The binder covers a mixed surface on a DUF2922 domain-containing protein from Ligilactobacillus: strand residues, one side of a helix and the neighbouring loops, with hydrophobic side chains lying among charged ones. The binder is a nanobody of 117 residues, numbered sequentially along its chain rather than by an antibody scheme. All structures and outcomes described here are computed, and none has been measured.

Target sequence: MKVRALNLGFKAADGKHHTLKLNNVSTNLDEGKLREAMNKLVELDMFQDKFGTKLYAETVSAKYVDTETQTVFTVED

Starting nanobody sequence: QVQLQESGGGLVQAGGSLRLSCKASGISLRFLLTTWYRQAPGKERELVALIFPSGLTMTVDSVKGRFTISRDNVQNTVYLEMNNLKPEDTAVYYCNAYDDDRGRNYWGQGTQVTVSS

Here is the predicted structure of the unmutated complex.
């Protein structure tokens, strides 16, 4: 079984990494629109944690992560 | 308690149109990444369209120009307007809202879309 996720990586204002994950992305999304979407999240000052820390302070990466599972055997169903 | 409720599915002939709704309660979709997924029989669930909190939207290539995602913040509802439907669009359609602060996904129950040739 093969599945693809898209991980949008940011750095929060406190320096910690923050990832926005999209599951089951069977075909790639437009890179230009992804970059625009991430930049818009950074530009908007409306997304904060409960302590007021800006969640999307700067963009870091956009990555497709493929996971393939091959079952060798299953013991009794 | 958070609930997402899809509606608007049904049987339609190829070339027809449907509008799906995903109404949320217990959370505000205005601040969340909201996504439509679909799952055809015997296939993996796949992303179809998404809308960011900013209002920016994206669709996968297979539905580009035919499907439009939108959000109504007053009704707390996300829509998927589907035009020029094809038999390969037949699937159960699910909405998902992602609470990024807590890393938690919320799913609706799904709504069946069947497109006859």
């Amino acid at each position: 079984m093969k599945v693809r996720a898209l991980n949008l990586g940011f750095k929060a204002a406190d320096g910690k990494h923050h990832t926005l994950k999209l599951n089951n992305v069977s075909t790639n999304l437009d890179e230009g629109k992804l970059r625009e979407a991430m930049n818009k999240l950074v530009e908007l000052d409306m997304f904060q944690d409960k302590f007021g820390t800006k969640l999307y302070a700067e963009t870091v990466s956009a990555k497709y992560v493929d996971t393939e599972t091959q079952t060798v055997f299953t013991v009794e169903d | 308690q958070v609930q997402l409720q899809e509606s608007g599915g049904g049987l339609v002939q190829a070339g027809g149109s449907l509008r799906l709704s995903c109404k949320a309660s217990g959370i505000s979709l205005r601040f969340l990444l909201t996504t439509w997924y679909r799952q055809a029989p015997g296939k993996e669930r796949e992303l179809v369209a998404l809308i960011f909190p900013s209002g920016l939207t994206m669709t996968v290539d297979s539905v580009k120009g035919r499907f439009t995602i939108s959000r109504d913040n007053v009704q707390n509802t996300v829509y998927l307007e589907m035009n020029n439907l094809k038999p390969e669009d037949t699937a159960v359609y699910y909405c998902n809202a992602y609470d990024d602060d807590r890393g938690r996904n919320y799913w609706g129950q799904g709504t069946q879309v069947t497109v006859s040739s």

In the starting model, the nanobody's CDR2 lies against the target helix from K33 to L41, while CDR1 and CDR3 both reach target L20. Framework residues Y37 and R45 to L47 hydrogen-bond to the target between N23 and S26. Each step edits the baseline, meaning the best design so far, and is compared with it. Edits always refer to the nanobody.

The first step, R30Y+L33Y+L50F, replaces L33, which packs on target L20 and L22, along with R30 and L50, which only graze target M46 and target L22 and L29, respectively. It is predicted to destabilize the complex greatly, and no reliable binding mode emerges. The new rings may crowd the interface, though none can be blamed individually.

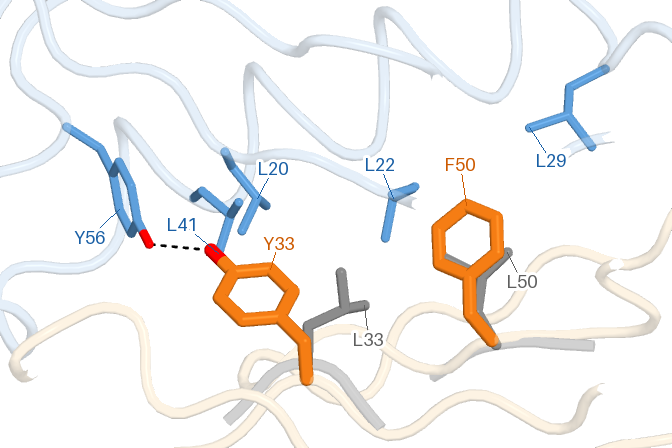
L33Y and L50F near target L20, L22 and L29, with old side chains in gray, new ones in orange and target residues in blue. The close-ups each come from a single predicted structure, whose polar contacts are dashed; the text goes by what most predictions agree on, which may be fewer bonds.

Step 2 is F52I+M58S+D101E. F52 rests on target L8, A37 and L41, M58 spans target L29, D30, K33 and L34, and D101 brushes target D49. A large destabilization is predicted, and the nanobody cannot be placed with confidence. Losing the F52 ring from its hydrophobic patch is a plausible cause.

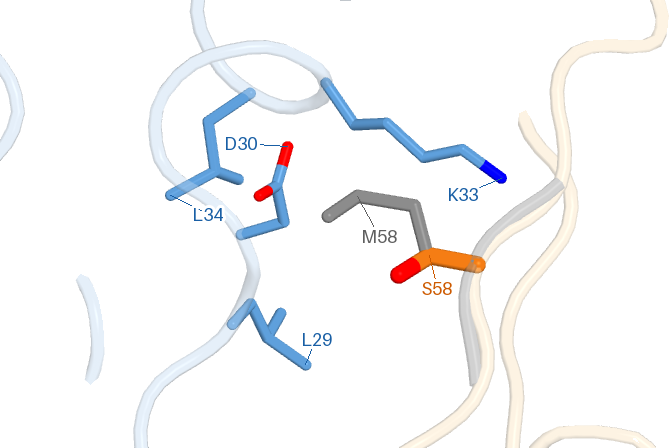
M58S overlaid on the baseline pose, with target L29, D30, K33 and L34.

In step 3, L56A+Y98F+N105L alters the contacts of L56 with target E36 and A37, of Y98 with target L20 and, marginally, of N105 with target N23. This variant is predicted to destabilize the complex severely, leaving its pose uncertain. Alanine may be too short to cover the helix, although the missing Y98 hydroxyl could also matter.

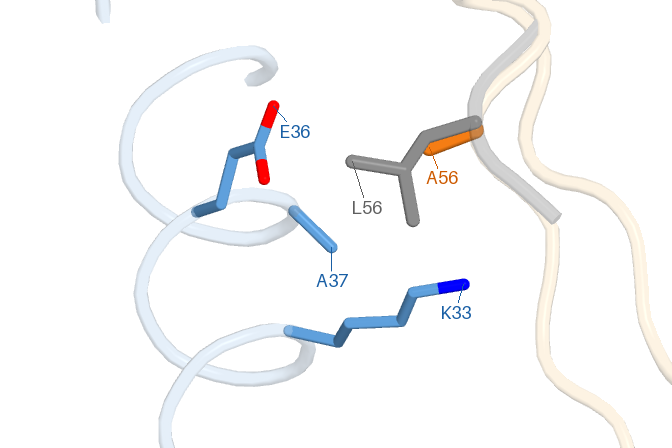
L56A overlaid on the baseline pose, with target K33, E36 and A37.

Step 4, D101I+N105F, puts hydrophobic side chains at two CDR3 positions that only skim target D49 and N23. Predicted stability is essentially unchanged, so the baseline stays. I101 packs on target L55, and F105 on target K21 and N23. Elsewhere, nanobody L47 gains target L29 and Y98 gains target K21, while S54 loses target K40 and M58 loses target D30. These gains and losses may simply cancel.

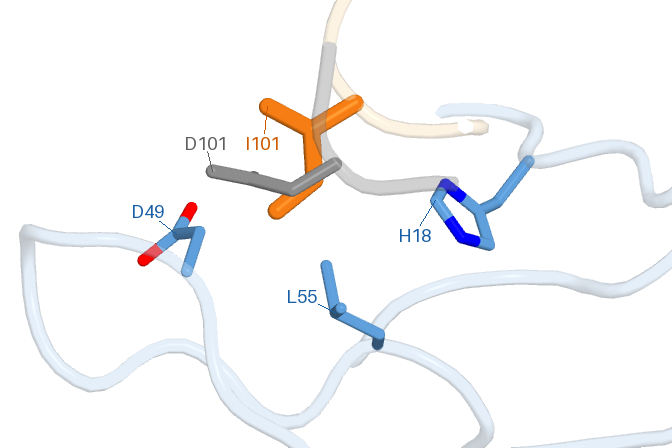
D101I with target H18, D49 and L55.

Step 5 combines L33P+Y98K+N105Y. Both L33 and Y98 lie on target L20, L33 also meets target L22, and N105 scarcely reaches target N23. The combination is predicted to destabilize the complex strongly and yields no dependable pose. Proline may distort the strand leaving CDR1, and lysine brings a charge toward a hydrophobic contact.

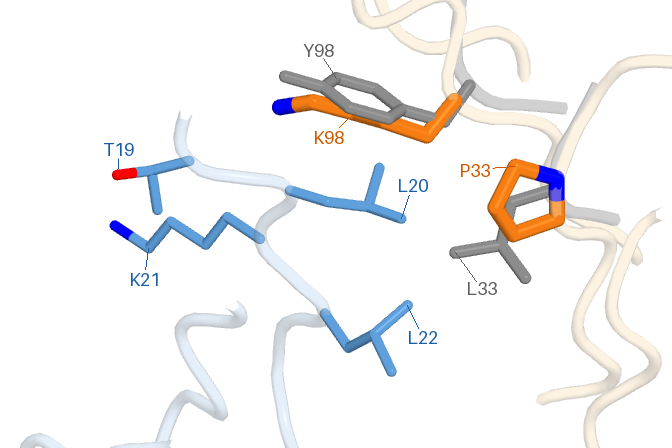
Y98K and L33P with target T19, L20, K21 and L22.

In step 6, R30D+L56I reverses the charge of a residue that grazes target M46 and reshapes the leucine lying on target E36 and A37. The pair is predicted to stabilize the complex, and both edits enter the baseline. Nanobody D30 has no persistent partner, while I56 keeps target E36 and A37 and adds K40. Isoleucine may fit the helix better, but the change of charge could contribute as well.

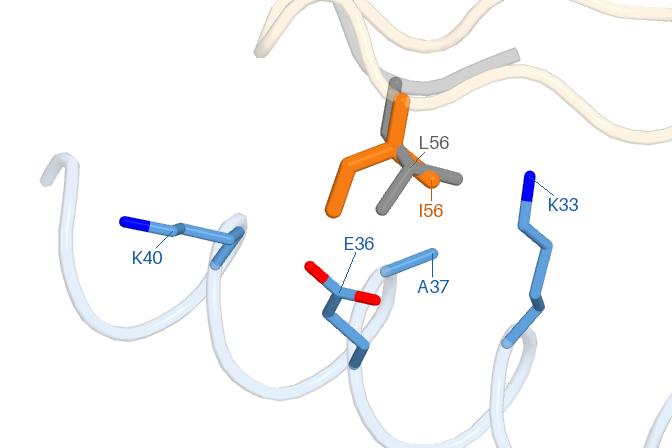
L56I with target K33, E36, A37 and K40.

Step 7 is L33S+S54D+D100R. In this baseline L33 touches target L20 and L22 only lightly, and S54 rests against target K40. D100 hydrogen-bonds to target H18 and Y56 and packs on H18 and L20. The predicted result is a much less stable complex with no well-defined pose. Arginine cannot accept hydrogen bonds as aspartate does, which offers one explanation among three simultaneous changes.

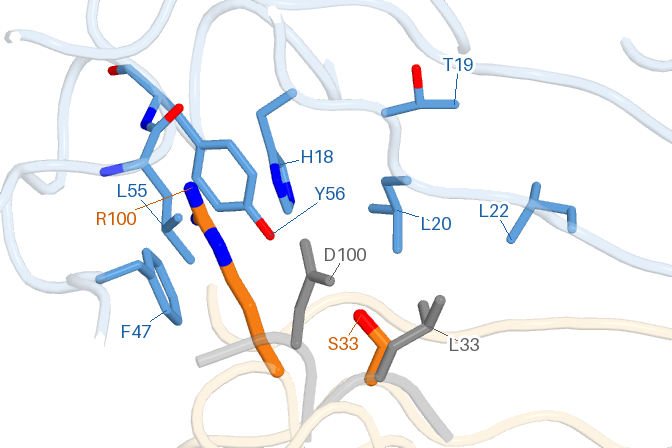
D100R and L33S overlaid on the baseline pose, with target H18, L20, L22 and Y56.

Step 8, I56Y+M58Y+D100L, changes I56 on target E36, A37 and K40, M58 on target L29, D30, K33 and L34, and D100 at target H18, L20 and Y56. It is predicted to destabilize the complex substantially, and the nanobody shifts. The tyrosine at position 56 hydrogen-bonds to the backbone of target K33 and packs on K33 and A37, while Y58 retains only target L29. L100 packs on target L20, L41, F47 and Y56, bonding to the last through its backbone. Meanwhile F52, P53 and S54 lose target L8, L41 and K40, respectively. The new packing apparently cannot make up for a displaced CDR2 and the missing aspartate bonds.

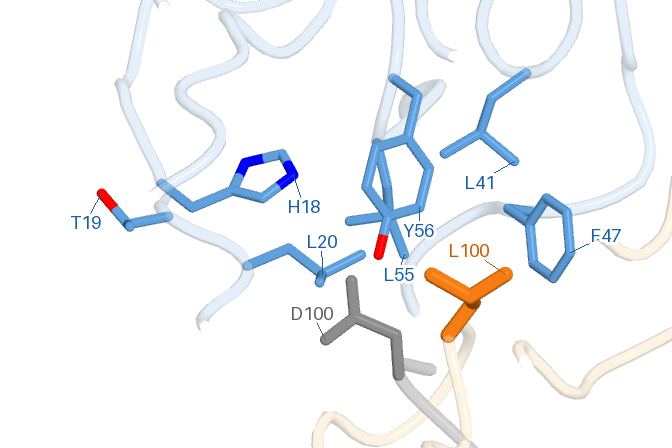
D100L with target H18, L20, L41, F47 and Y56.

Step 9 pairs S54D+M58A, changing the serine beside target K40 and the methionine spanning target L29, D30, K33 and L34. A steep loss of stability is predicted, with no trustworthy pose. Aspartate beside a lysine might seem favorable, but a carboxylate is costly to shield from water and may not fit here. The contacts do not settle which edit is responsible.

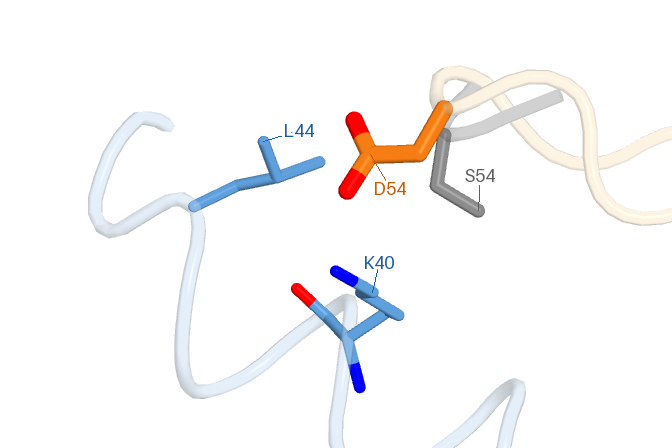
S54D overlaid on the baseline pose, with target K40 and L44.

In step 10, P53T+S54D+D100E replaces P53 on target L41 and F47, S54 on target K40, and D100 with its bonds to target H18 and Y56. These edits are predicted to destabilize the complex greatly, and the pose is unresolved. Threonine may loosen the CDR2 turn, and glutamate keeps the charge but may overreach the aspartate's partners. S54D is also shared with steps 7 and 9.

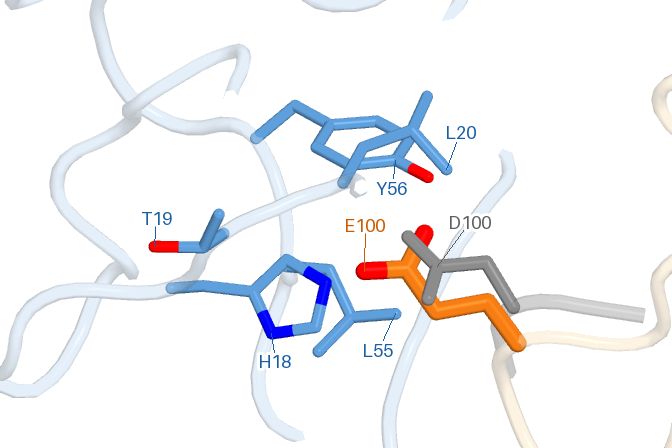
D100E overlaid on the baseline pose, with target H18, L20 and Y56.

Step 11 is M58A+D101R+R102Y. M58 covers target L29, D30, K33 and L34, and R102 has no lasting contact. In this baseline D101 packs on target F47 and Q48 and hydrogen-bonds to the Q48 backbone. The set is predicted to stabilize the complex, and all three edits are carried forward. R101 still packs on target F47 and Q48, Y102 reaches target K50, and A58 only brushes target L29 and K33. Nanobody L50 and V60 now pack on target L29, and D61 forms a backbone hydrogen bond with target N28. Y37 loses its packing on target N24, and T57 a backbone bond to target K33.

The smaller alanine may let the framework settle closer, while tyrosine offers target K50 a ring in place of a like charge. No single edit can be credited, but the tolerance of M58A here points to S54D as the likelier problem in step 9.

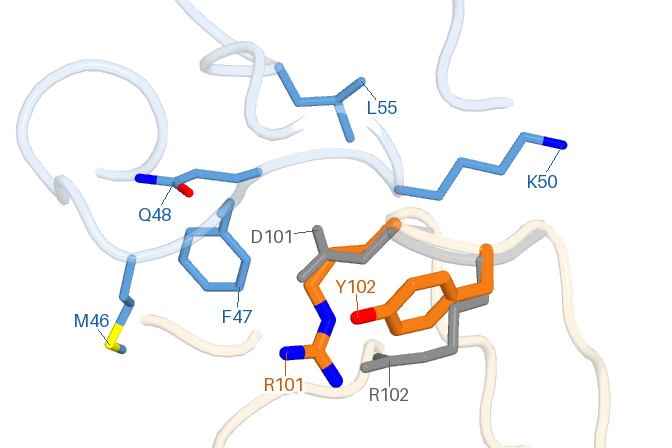
D101R and R102Y with target F47, Q48 and K50.

Step 12, F52H+R101K, edits the phenylalanine on target L8, A37 and L41 and the arginine on target F47 and Q48. The complex is predicted to become far less stable, with no credible placement of the nanobody. Histidine keeps a ring but is polar, which probably suits this hydrophobic patch poorly. Lysine preserves the charge and seems the milder change.

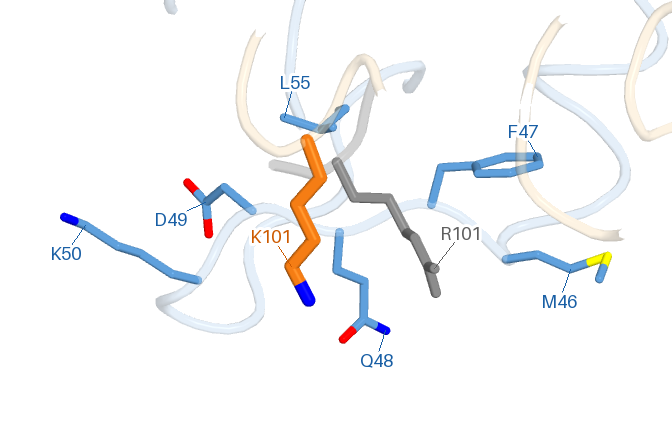
R101K with target F47, Q48, D49 and K50.

In step 13, I56V+D100I shortens the side chain now resting on target E36 and A37 and replaces the aspartate bonded to target H18 and Y56. This is predicted to destabilize the complex, though less than step 12. V56 keeps both helix contacts. I100 packs on target L20, F47 and Y56 and makes a backbone hydrogen bond to Y56, but target H18 is lost and R101 leaves target Q48. As in step 8, hydrophobic packing seems a poor substitute for the aspartate's bonds.

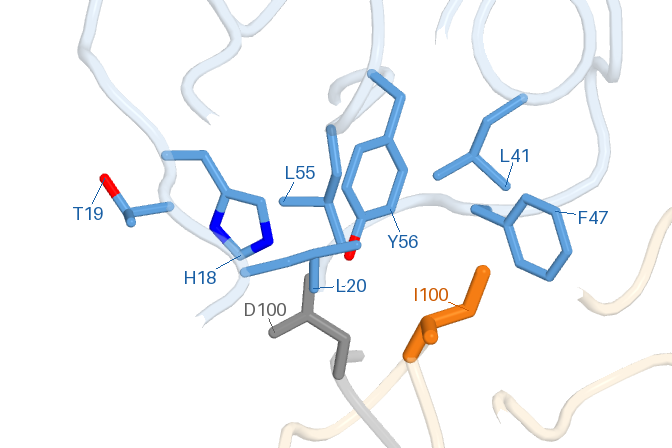
D100I with target H18, L20, F47 and Y56.

Step 14 applies L50I+T57Y, where L50 packs on target L22 and L29 and T57 barely meets target K33. The prediction shows no appreciable change in stability, and the baseline is retained. I50 keeps only target L22, and Y57 remains marginal to target K33. Position 50 appears to tolerate a similar aliphatic residue, while the added ring finds little to pack against.

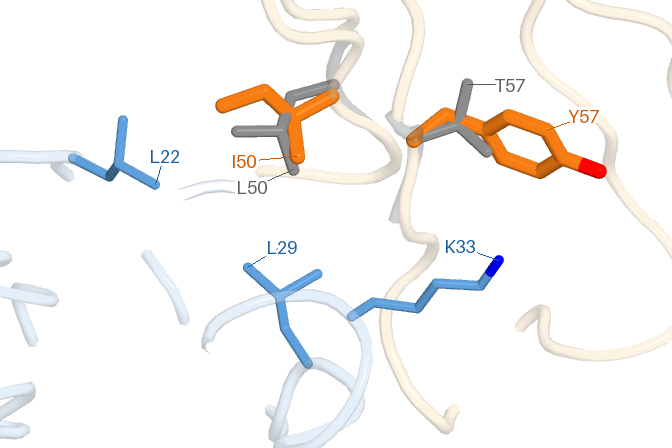
L50I and T57Y with target L22, L29 and K33.

Step 15, F52M+T59R+R101D, alters F52 on target L8, A37 and L41, T59 at the fringe of target N28, L29 and D30, and R101 on target F47 and Q48. It is predicted to destabilize the complex sharply, and no pose is well supported. Earlier baselines accommodate D101, so suspicion falls more on the bulky R59 or on flexible methionine replacing a rigid ring.

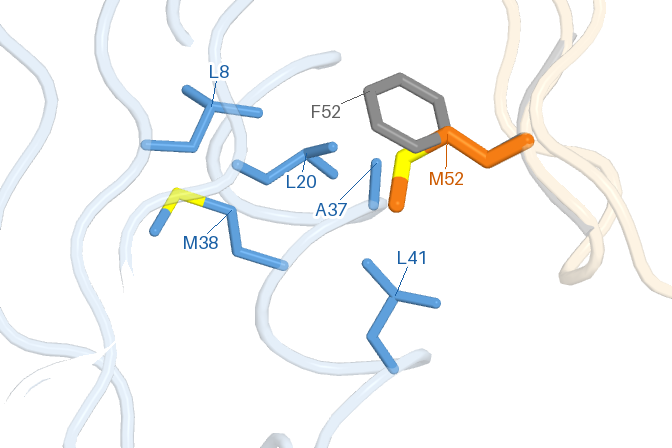
F52M overlaid on the baseline pose, with target L8, A37 and L41.

Step 16 is F52I+P53G+D100S. F52 and P53 together cover target L8, A37, L41 and F47, while D100 bonds to target H18 and Y56. A major destabilization is predicted, without a reliable pose. The edits probably weaken the hydrophobic and polar anchors together, and glycine may also make CDR2 too flexible.

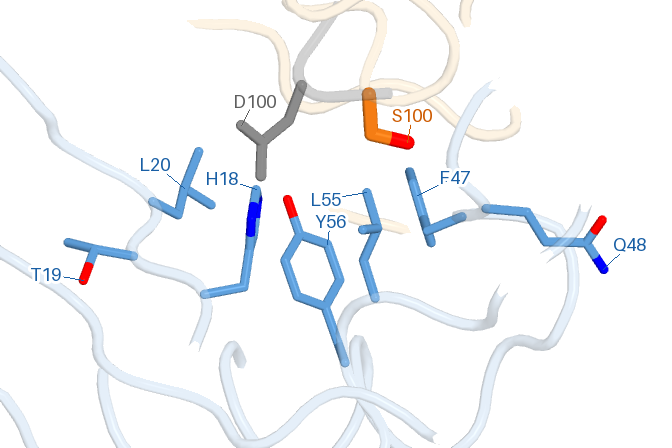
D100S with target H18, L20 and Y56.

The best design overall comes from step 11 and carries R30D+L56I+M58A+D101R+R102Y. It is predicted to form a far more stable complex than the starting nanobody, with a confidently modelled interface that includes a salt bridge between nanobody K64 and target D30.

Final nanobody sequence: QVQLQESGGGLVQAGGSLRLSCKASGISLDFLLTTWYRQAPGKERELVALIFPSGITATVDSVKGRFTISRDNVQNTVYLEMNNLKPEDTAVYYCNAYDDRYGRNYWGQGTQVTVSS

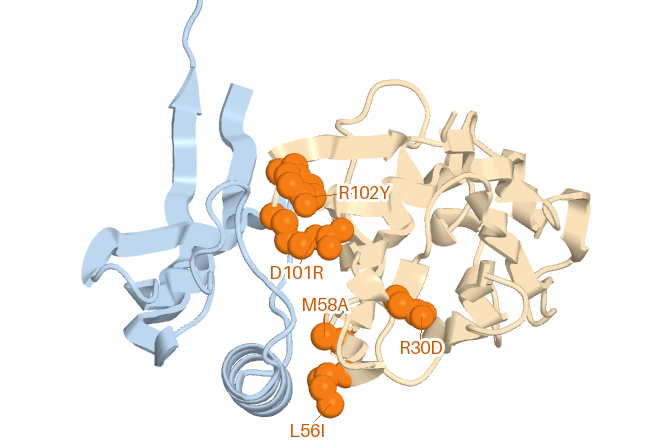
The final complex, with the target in pale blue, the nanobody in pale orange and side chains that differ from the start as orange spheres.

Against this target, the predictions favor a hydrophobic aromatic ring at nanobody position 52 on target L8, A37 and L41, followed by P53 on target L41 and F47 and a small neutral residue at 54. They also favor aspartate at 100 for target H18 and Y56, with L33 and Y98 covering target L20. Every variant that alters one of these positions is predicted to be less stable, although each carries other edits too. The framework hydrogen bonds to target N23, N24 and S26 are present in both the starting and final models.

Around this core, the favored combination has aspartate at 30, isoleucine at 56 against the helix, an aliphatic residue at 50, alanine at 58, and R101 and Y102 along the target loop from F47 to K50. Positions 57 and 105 appear able to take a ring without predicted benefit. The predictions argue against losing the F52 ring or making it polar, placing aspartate at 54, crowding 56 and 58 with tyrosines, and trading the hydrogen bonds of D100 for hydrophobic packing.